# Side-chain swaps in a minibinder against DinB

The binder covers a largely helical surface of DinB from Bacillus subtilis, where leucines, histidines and a tryptophan are bordered by loops and short strands. The binder has 64 residues and meets this surface with two helices and the loop that follows them.

Target sequence: MSDFAFKLYEYNVWANQQIFNRLKELPKEIYHQEIQSVFPSISHVLSHVYLSDLGWIEVFSGKTLSDALALAEQLKEQTEAKEIEEMEDLFLRLSERYILFLQQKEQLNKPLQIQNPSSGIMKTTVSELLPHVVNHGTYHRGNITAMLRQAGYASAPTDYGLYLFMTKTEKA

Starting binder: GLEDLTDYQLANIARAKLDKARAKLAKYPTGKKGRKALRRARRAESVLLLYMFPVYVINVDDLR

All structures here are predicted, and every binding verdict is computed from them, not measured. Each design is built on the reference, the best design so far, and compared with it.

## The second helix and its surroundings

Q: Is the S46D design predicted to bind more strongly or more weakly?

A: Neither; about equal. Binder Ser46, on the second helix, only grazes target Pro117 and Ser118. Aspartate rests against Pro117 and hydrogen-bonds to Ser118, but binder Glu45 loses its bond to target Ser66, so gains and losses may cancel. The starting binder remains the reference.

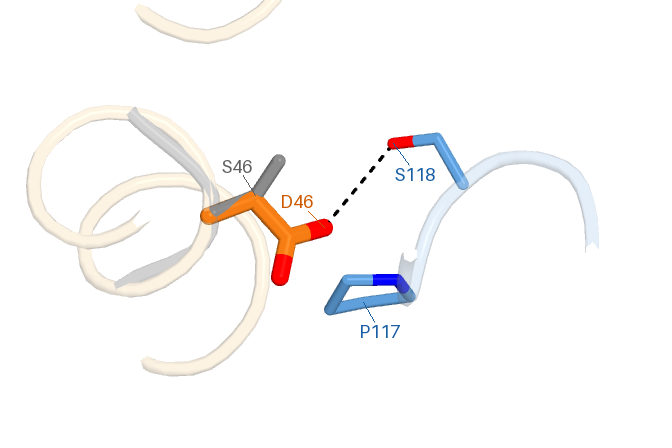
S46D beside target Pro117 and Ser118, with the old side chain gray, the new one orange and target residues blue. The close-ups each come from a single predicted structure, whose polar contacts are dashed; the text counts only contacts that most of the models share.

Q: Is M52Y/P54G/Y56F harmful or helpful?

A: Very helpful, by prediction. At the end of the binder's second helix, Met52 lies against target His48, Leu51 and Ser52. Tyrosine keeps Leu51 and a backbone hydrogen bond to Ser52, reaches target Leu69 and Ala72, and hydrogen-bonds to Glu73. In the binder's loop, Gly54 gives up most of proline's contact with target His132 and His136, while Phe56 trades target Ser119 for Leu65, Gln115 and Asn116. This design alone cannot apportion credit, and all three swaps enter the reference.

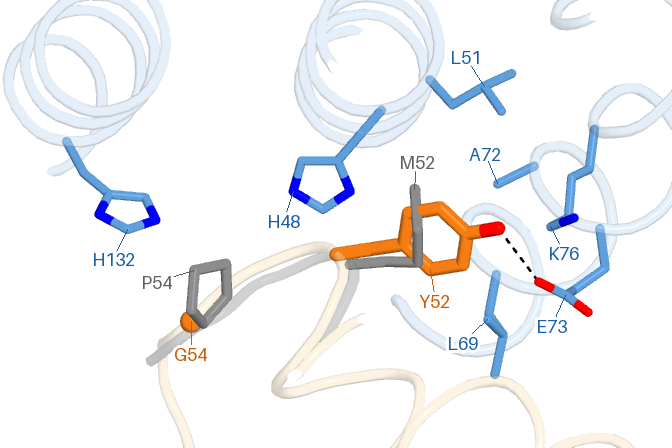
M52Y and P54G among target Leu51, Leu69, Ala72, Glu73 and His132.

Q: What is the verdict on Y8V/R15N/Y52F: tighter, looser or the same binding?

A: Far looser, as computed. On the binder's first helix, Tyr8 covers target Phe39, Pro40 and His44, whereas valine reaches only Phe39. Asn15 loses arginine's salt bridge to target Glu73, though binder Arg22 forms one instead. Phe52 keeps the nonpolar contacts but lacks the hydroxyl that bonds to Glu73. Any of these losses could matter, and none of the swaps is kept.

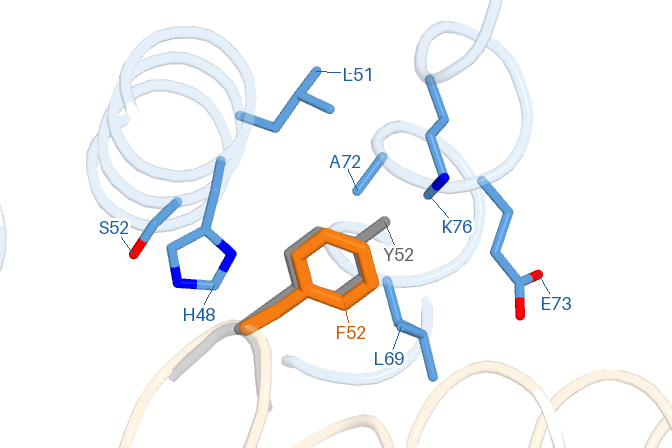
Y52F near target Leu51, Leu69, Ala72 and Glu73.

Q: Can G54P be regarded as beneficial for engaging the target?

A: Yes, it is predicted to be beneficial. Binder Gly54 only brushes target His132, while the restored proline sits against it. Binder Phe53 and Val55 lose their own contacts with that histidine, so proline's packing, or its stiffening of the loop, probably outweighs those losses. The reference now carries M52Y/Y56F.

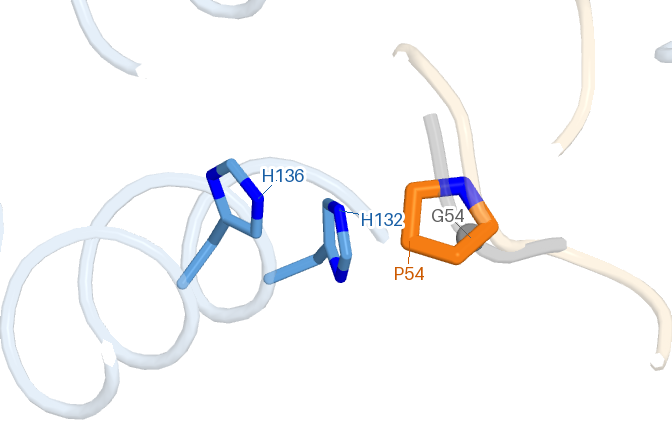
G54P beside target His132 and His136.

Q: Would one expect Y51H/F53W/P54S to bind less well than the reference?

A: Yes, much weaker binding is expected. In the reference, binder Tyr51 meets target Phe39 and His48, Pro54 meets target His132, and Phe53 nestles among target Gly55, Trp56, Leu65, Ala68 and Leu69. The new design cannot be placed reliably on DinB, so contacts cannot show which swap is responsible. The reference stands.

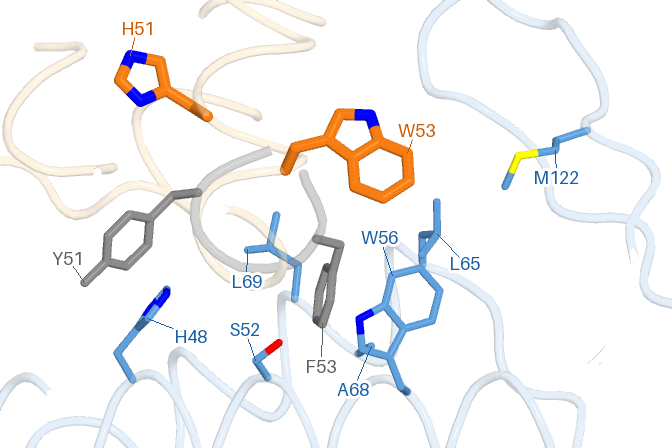
F53W and Y51H with target His48, Trp56, Leu65 and Leu69.

Q: Which word fits the Y52M design's binding, stronger or weaker?

A: Weaker, by a large predicted margin. Methionine at binder position 52 settles back by target His48, Leu51 and Ser52, giving up Leu69, Ala72 and the hydrogen bond to Glu73. This isolates one of the earlier three swaps, and suggests that tyrosine suits the site by spanning a nonpolar patch to reach a polar partner. Tyr52 stays.

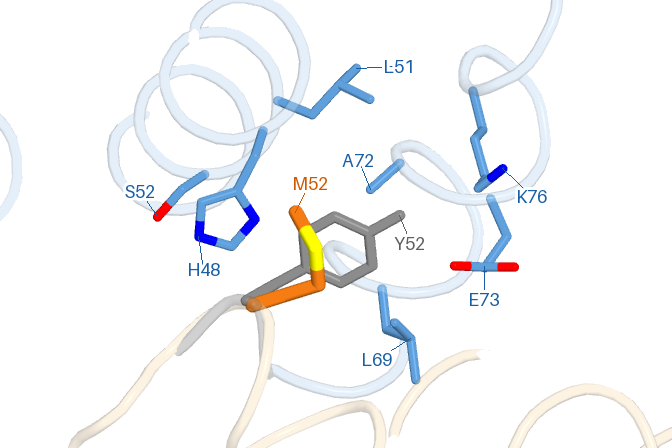
Y52M among target His48, Leu51, Leu69, Ala72 and Glu73.

Q: Does Y51L/Y52N/P54S help or harm?

A: It does great harm to predicted binding. Binder Leu51 loses tyrosine's contact with target Phe39 and its hydrogen bond to His48. Asn52 retains only target Leu69 and the backbone bond to Ser52, and Ser54 scarcely reaches target His132. The smaller side chains probably leave too much surface uncovered, though their separate effects are unknown. The design is set aside.

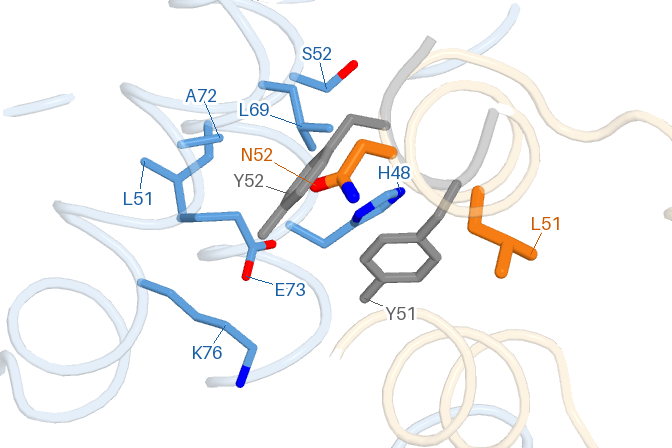
Y52N and Y51L near target His48, Ser52, Leu69 and Glu73.

## The binder's loop and the neighboring helix

Q: Does V57P give tighter, looser or the same binding?

A: Slightly tighter, as modelled. Neither valine nor proline at this binder loop position makes lasting contact with DinB. Elsewhere, binder Ser46 gains a backbone hydrogen bond to target Asn116, Leu50 meets that same residue, and Leu48 meets target Glu73. Proline may act indirectly by shaping the loop. It joins the reference.

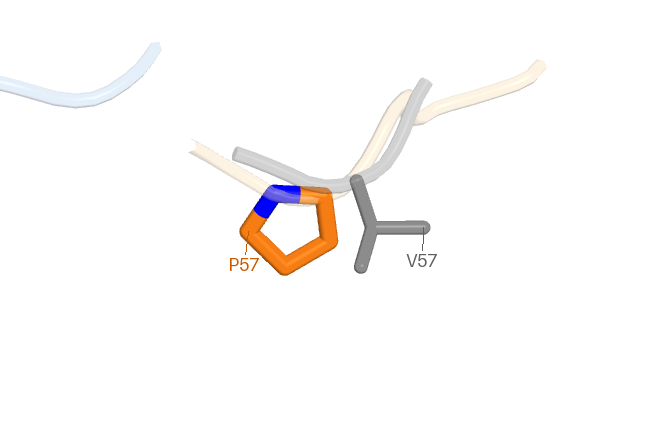
V57P, with no target residue close enough to be drawn.

Q: Does R42I benefit engagement of the target?

A: No, it is predicted to be inconsequential. Binder Arg42, on the second helix, skims target Pro117 and Ser118, and isoleucine lies more fully against Pro117. Target Ser118 gains a hydrogen bond from binder Ser46 and loses one from binder Asp62. This edge seems tolerant, and the reference keeps Arg42.

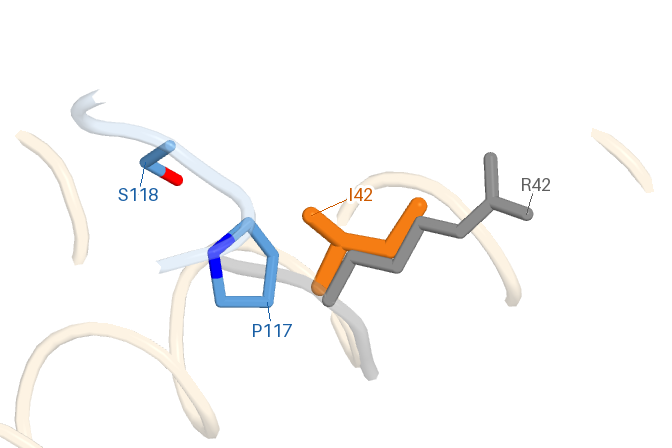
R42I beside target Pro117 and Ser118.

Q: With Pro57 in the binder, is Y52M expected to bind less well than the reference?

A: Yes, weaker binding is predicted. Methionine again gives up target Leu69, Ala72 and Glu73, and binder Phe56 also loses target Asn116 and Ile121. The preference for tyrosine holds with either version of the loop, so Tyr52 remains.

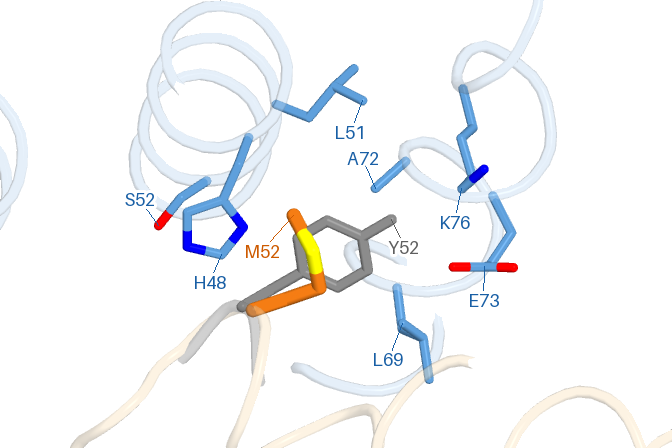
Y52M with target His48, Leu51, Leu69, Ala72 and Glu73.

Q: Is F56P harmful or helpful?

A: Very harmful, according to the prediction. In the reference, binder Phe56 lies along target Asn116 and the stretch from Ser119 to Met122. Proline manages only a glancing contact with Ser119, and binder Glu45 and Ser46 each lose a hydrogen bond. This stretch probably needs a broad side chain, though proline may also distort the loop. Phe56 is retained.

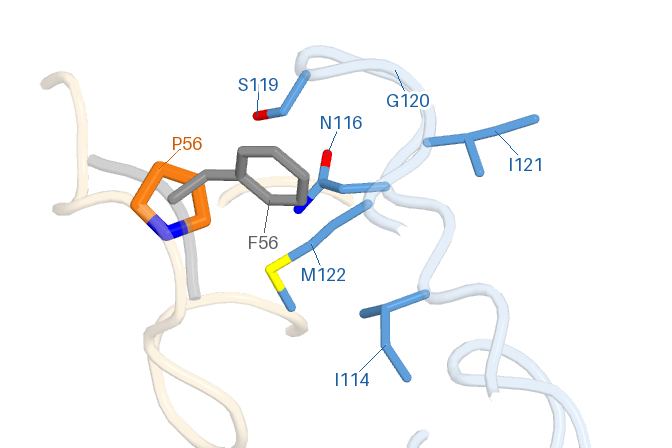
F56P alongside target Asn116, Ser119, Gly120, Ile121 and Met122.

Q: Is binding stronger or weaker with E45Y/L50Q/F53W?

A: Much weaker, as computed. Binder Tyr45 adds packing against target Ser66, Leu69 and Pro117, but Gln50 loses leucine's contact with target Asn116, and binder Ser46 loses its hydrogen bonds there. Trp53 occupies nearly the same pocket as phenylalanine, without touching target Ser52. Crowding in that pocket or the loss of Asn116 could be responsible, but no swap is isolated. None is carried forward.

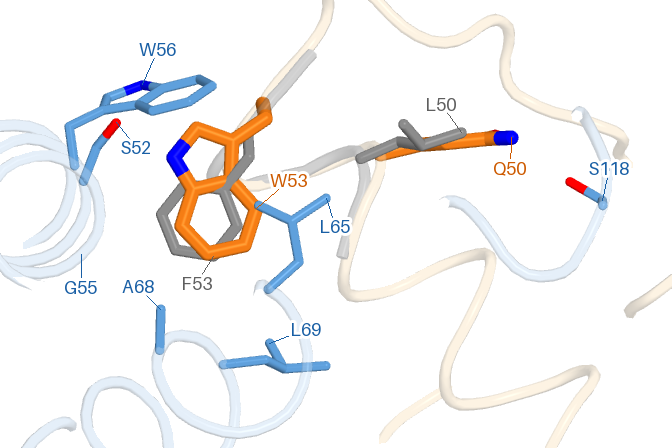
F53W and L50Q with target Trp56, Leu65, Leu69 and Ser118.

Q: What is the verdict on P54N: tighter, looser or unchanged?

A: Looser, by prediction. Binder Asn54 exchanges proline's packing against target His132 for a hydrogen bond to His136. Binder Phe53 gains a backbone bond to His132, but Ser46 loses its bonds to target Asn116 and Ser118. As with glycine, a more flexible residue may hold the loop less well. Pro54 stays.

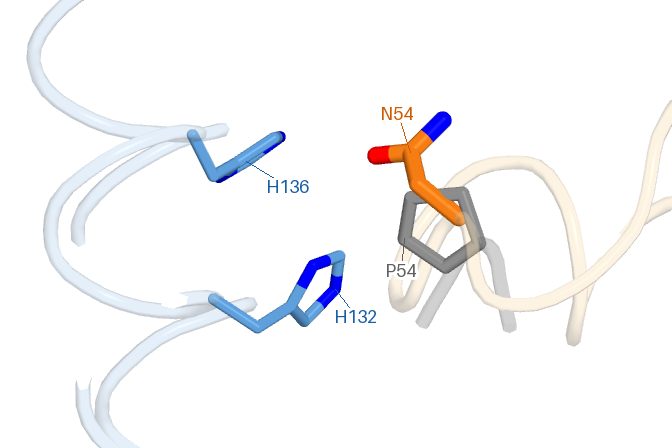
P54N beside target His132 and His136.

## Across both helices and the loop

Q: Can Y52N be counted as beneficial?

A: No, it is predicted to be severely detrimental. Asparagine is short and polar, and probably cannot replace the span of binder Tyr52 from target Leu51 to Glu73. The modelled placement is too uncertain to read contacts from, so this remains an inference. The reference is unchanged.

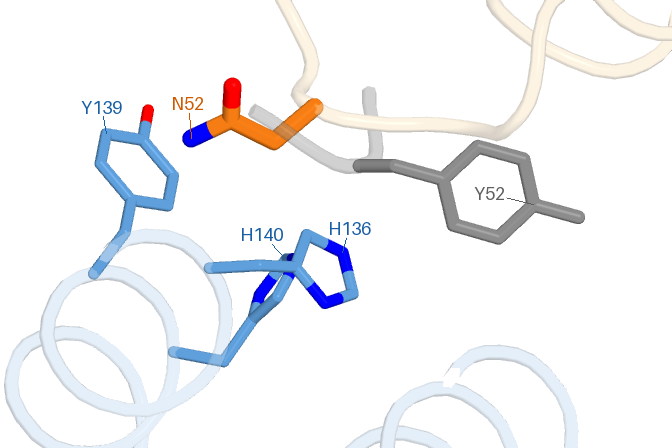
Y52N, with the old binder laid onto the new pose, near target His136, Tyr139 and His140.

Q: Should R42L/Y52M/P54G be expected to bind less well than the reference?

A: Yes, far weaker binding is expected. Binder Leu42, like arginine, hardly meets target Pro117. Met52 loses target Leu69, Ala72 and Glu73, and Gly54 only grazes target His132. Methionine and glycine each trail the reference residue in single-swap comparisons, so they plausibly explain much of the drop. The swaps are discarded.

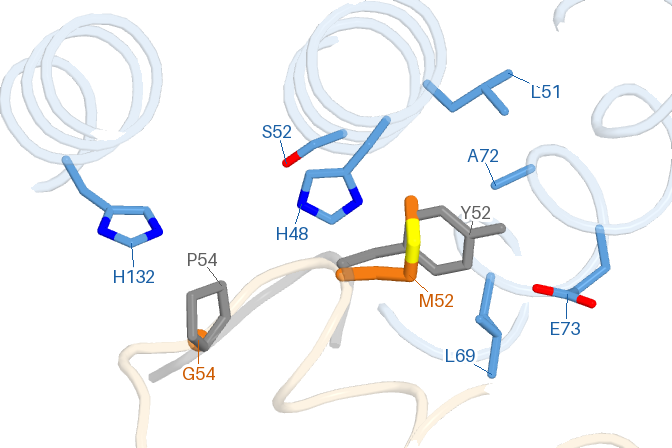
Y52M and P54G among target Leu51, Leu69, Glu73 and His132.

Q: Is the K24E design's binding stronger or weaker?

A: Neither; it is computed to be about equal. Position 24, on the binder's first helix, has no persistent contact with DinB as either lysine or glutamate, which probably explains why reversing its charge matters little. Binder Pro54 gains target His136, while Phe56 loses target Ile121 and Met122. The reference keeps Lys24.

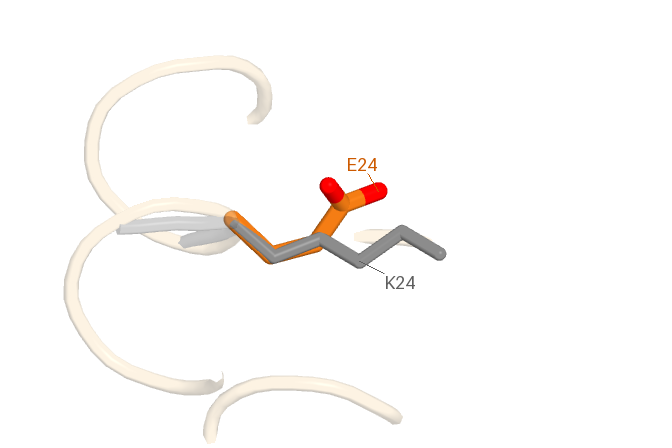
K24E, with no target residue near enough to be drawn.

Q: Does V55A harm or help?

A: It harms predicted binding. In the binder's loop, Val55 rests against target Trp56 and Met122, which alanine can barely reach. Binder Ser46 also loses its hydrogen bond to target Ser118. Valine's branched side chain seems to fill this nonpolar spot better, and it stays.

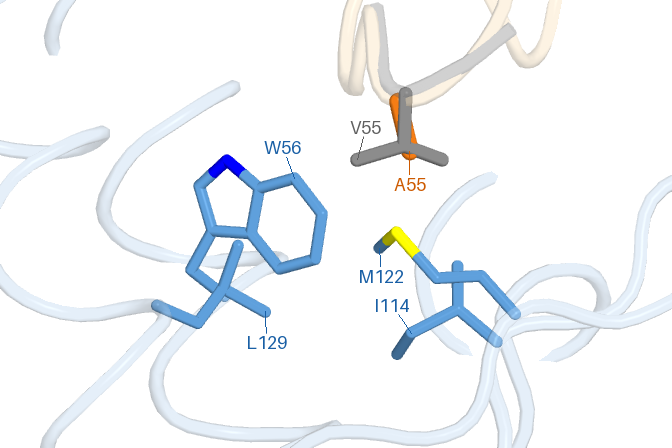
V55A among target Trp56, Ile114, Met122 and Leu129.

## The whole interface

The best design overall carries M52Y/Y56F/V57P. It is predicted to bind far better than the start, and its interface is modelled with confidence.

Best binder: GLEDLTDYQLANIARAKLDKARAKLAKYPTGKKGRKALRRARRAESVLLLYYFPVFPINVDDLR

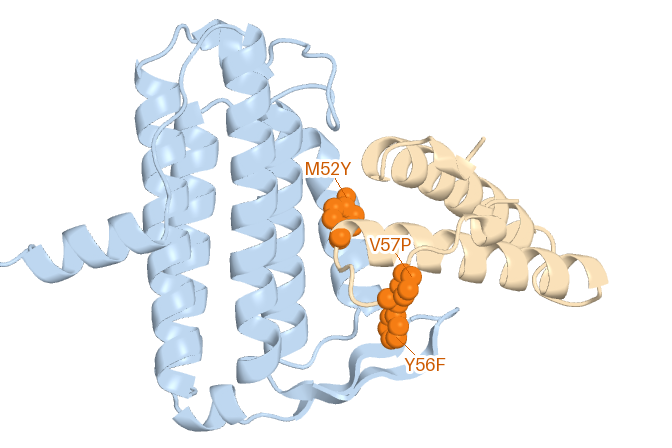
The whole complex, with DinB pale blue, the binder pale orange and the side chains that differ from the start as orange spheres.

The predictions favor an interface carried by binder positions 51 to 56. The clearest preference is for tyrosine at 52, with its ring against target Leu51, Leu69 and Ala72 and its hydroxyl at Glu73. Single swaps also support a rigid proline at 54 against target His132, a branched nonpolar valine at 55 against target Trp56 and Met122, and a broad ring at 56 along target Asn116 to Met122. Proline at 57 adds a slight, apparently indirect benefit.

Binder Tyr51 and Phe53 provide further aromatic packing, while Tyr8 and Arg15 attach the first helix through packing and a salt bridge. These look worth keeping, although they are changed only in combinations. The single swaps at binder positions 24, 42 and 46 make little predicted difference.

The predictions disfavor methionine or asparagine at 52, glycine or asparagine at 54, alanine at 55 and proline at 56. Across this central stretch, they favor preserving close packing, with hydrogen bonds added to it and not traded for it.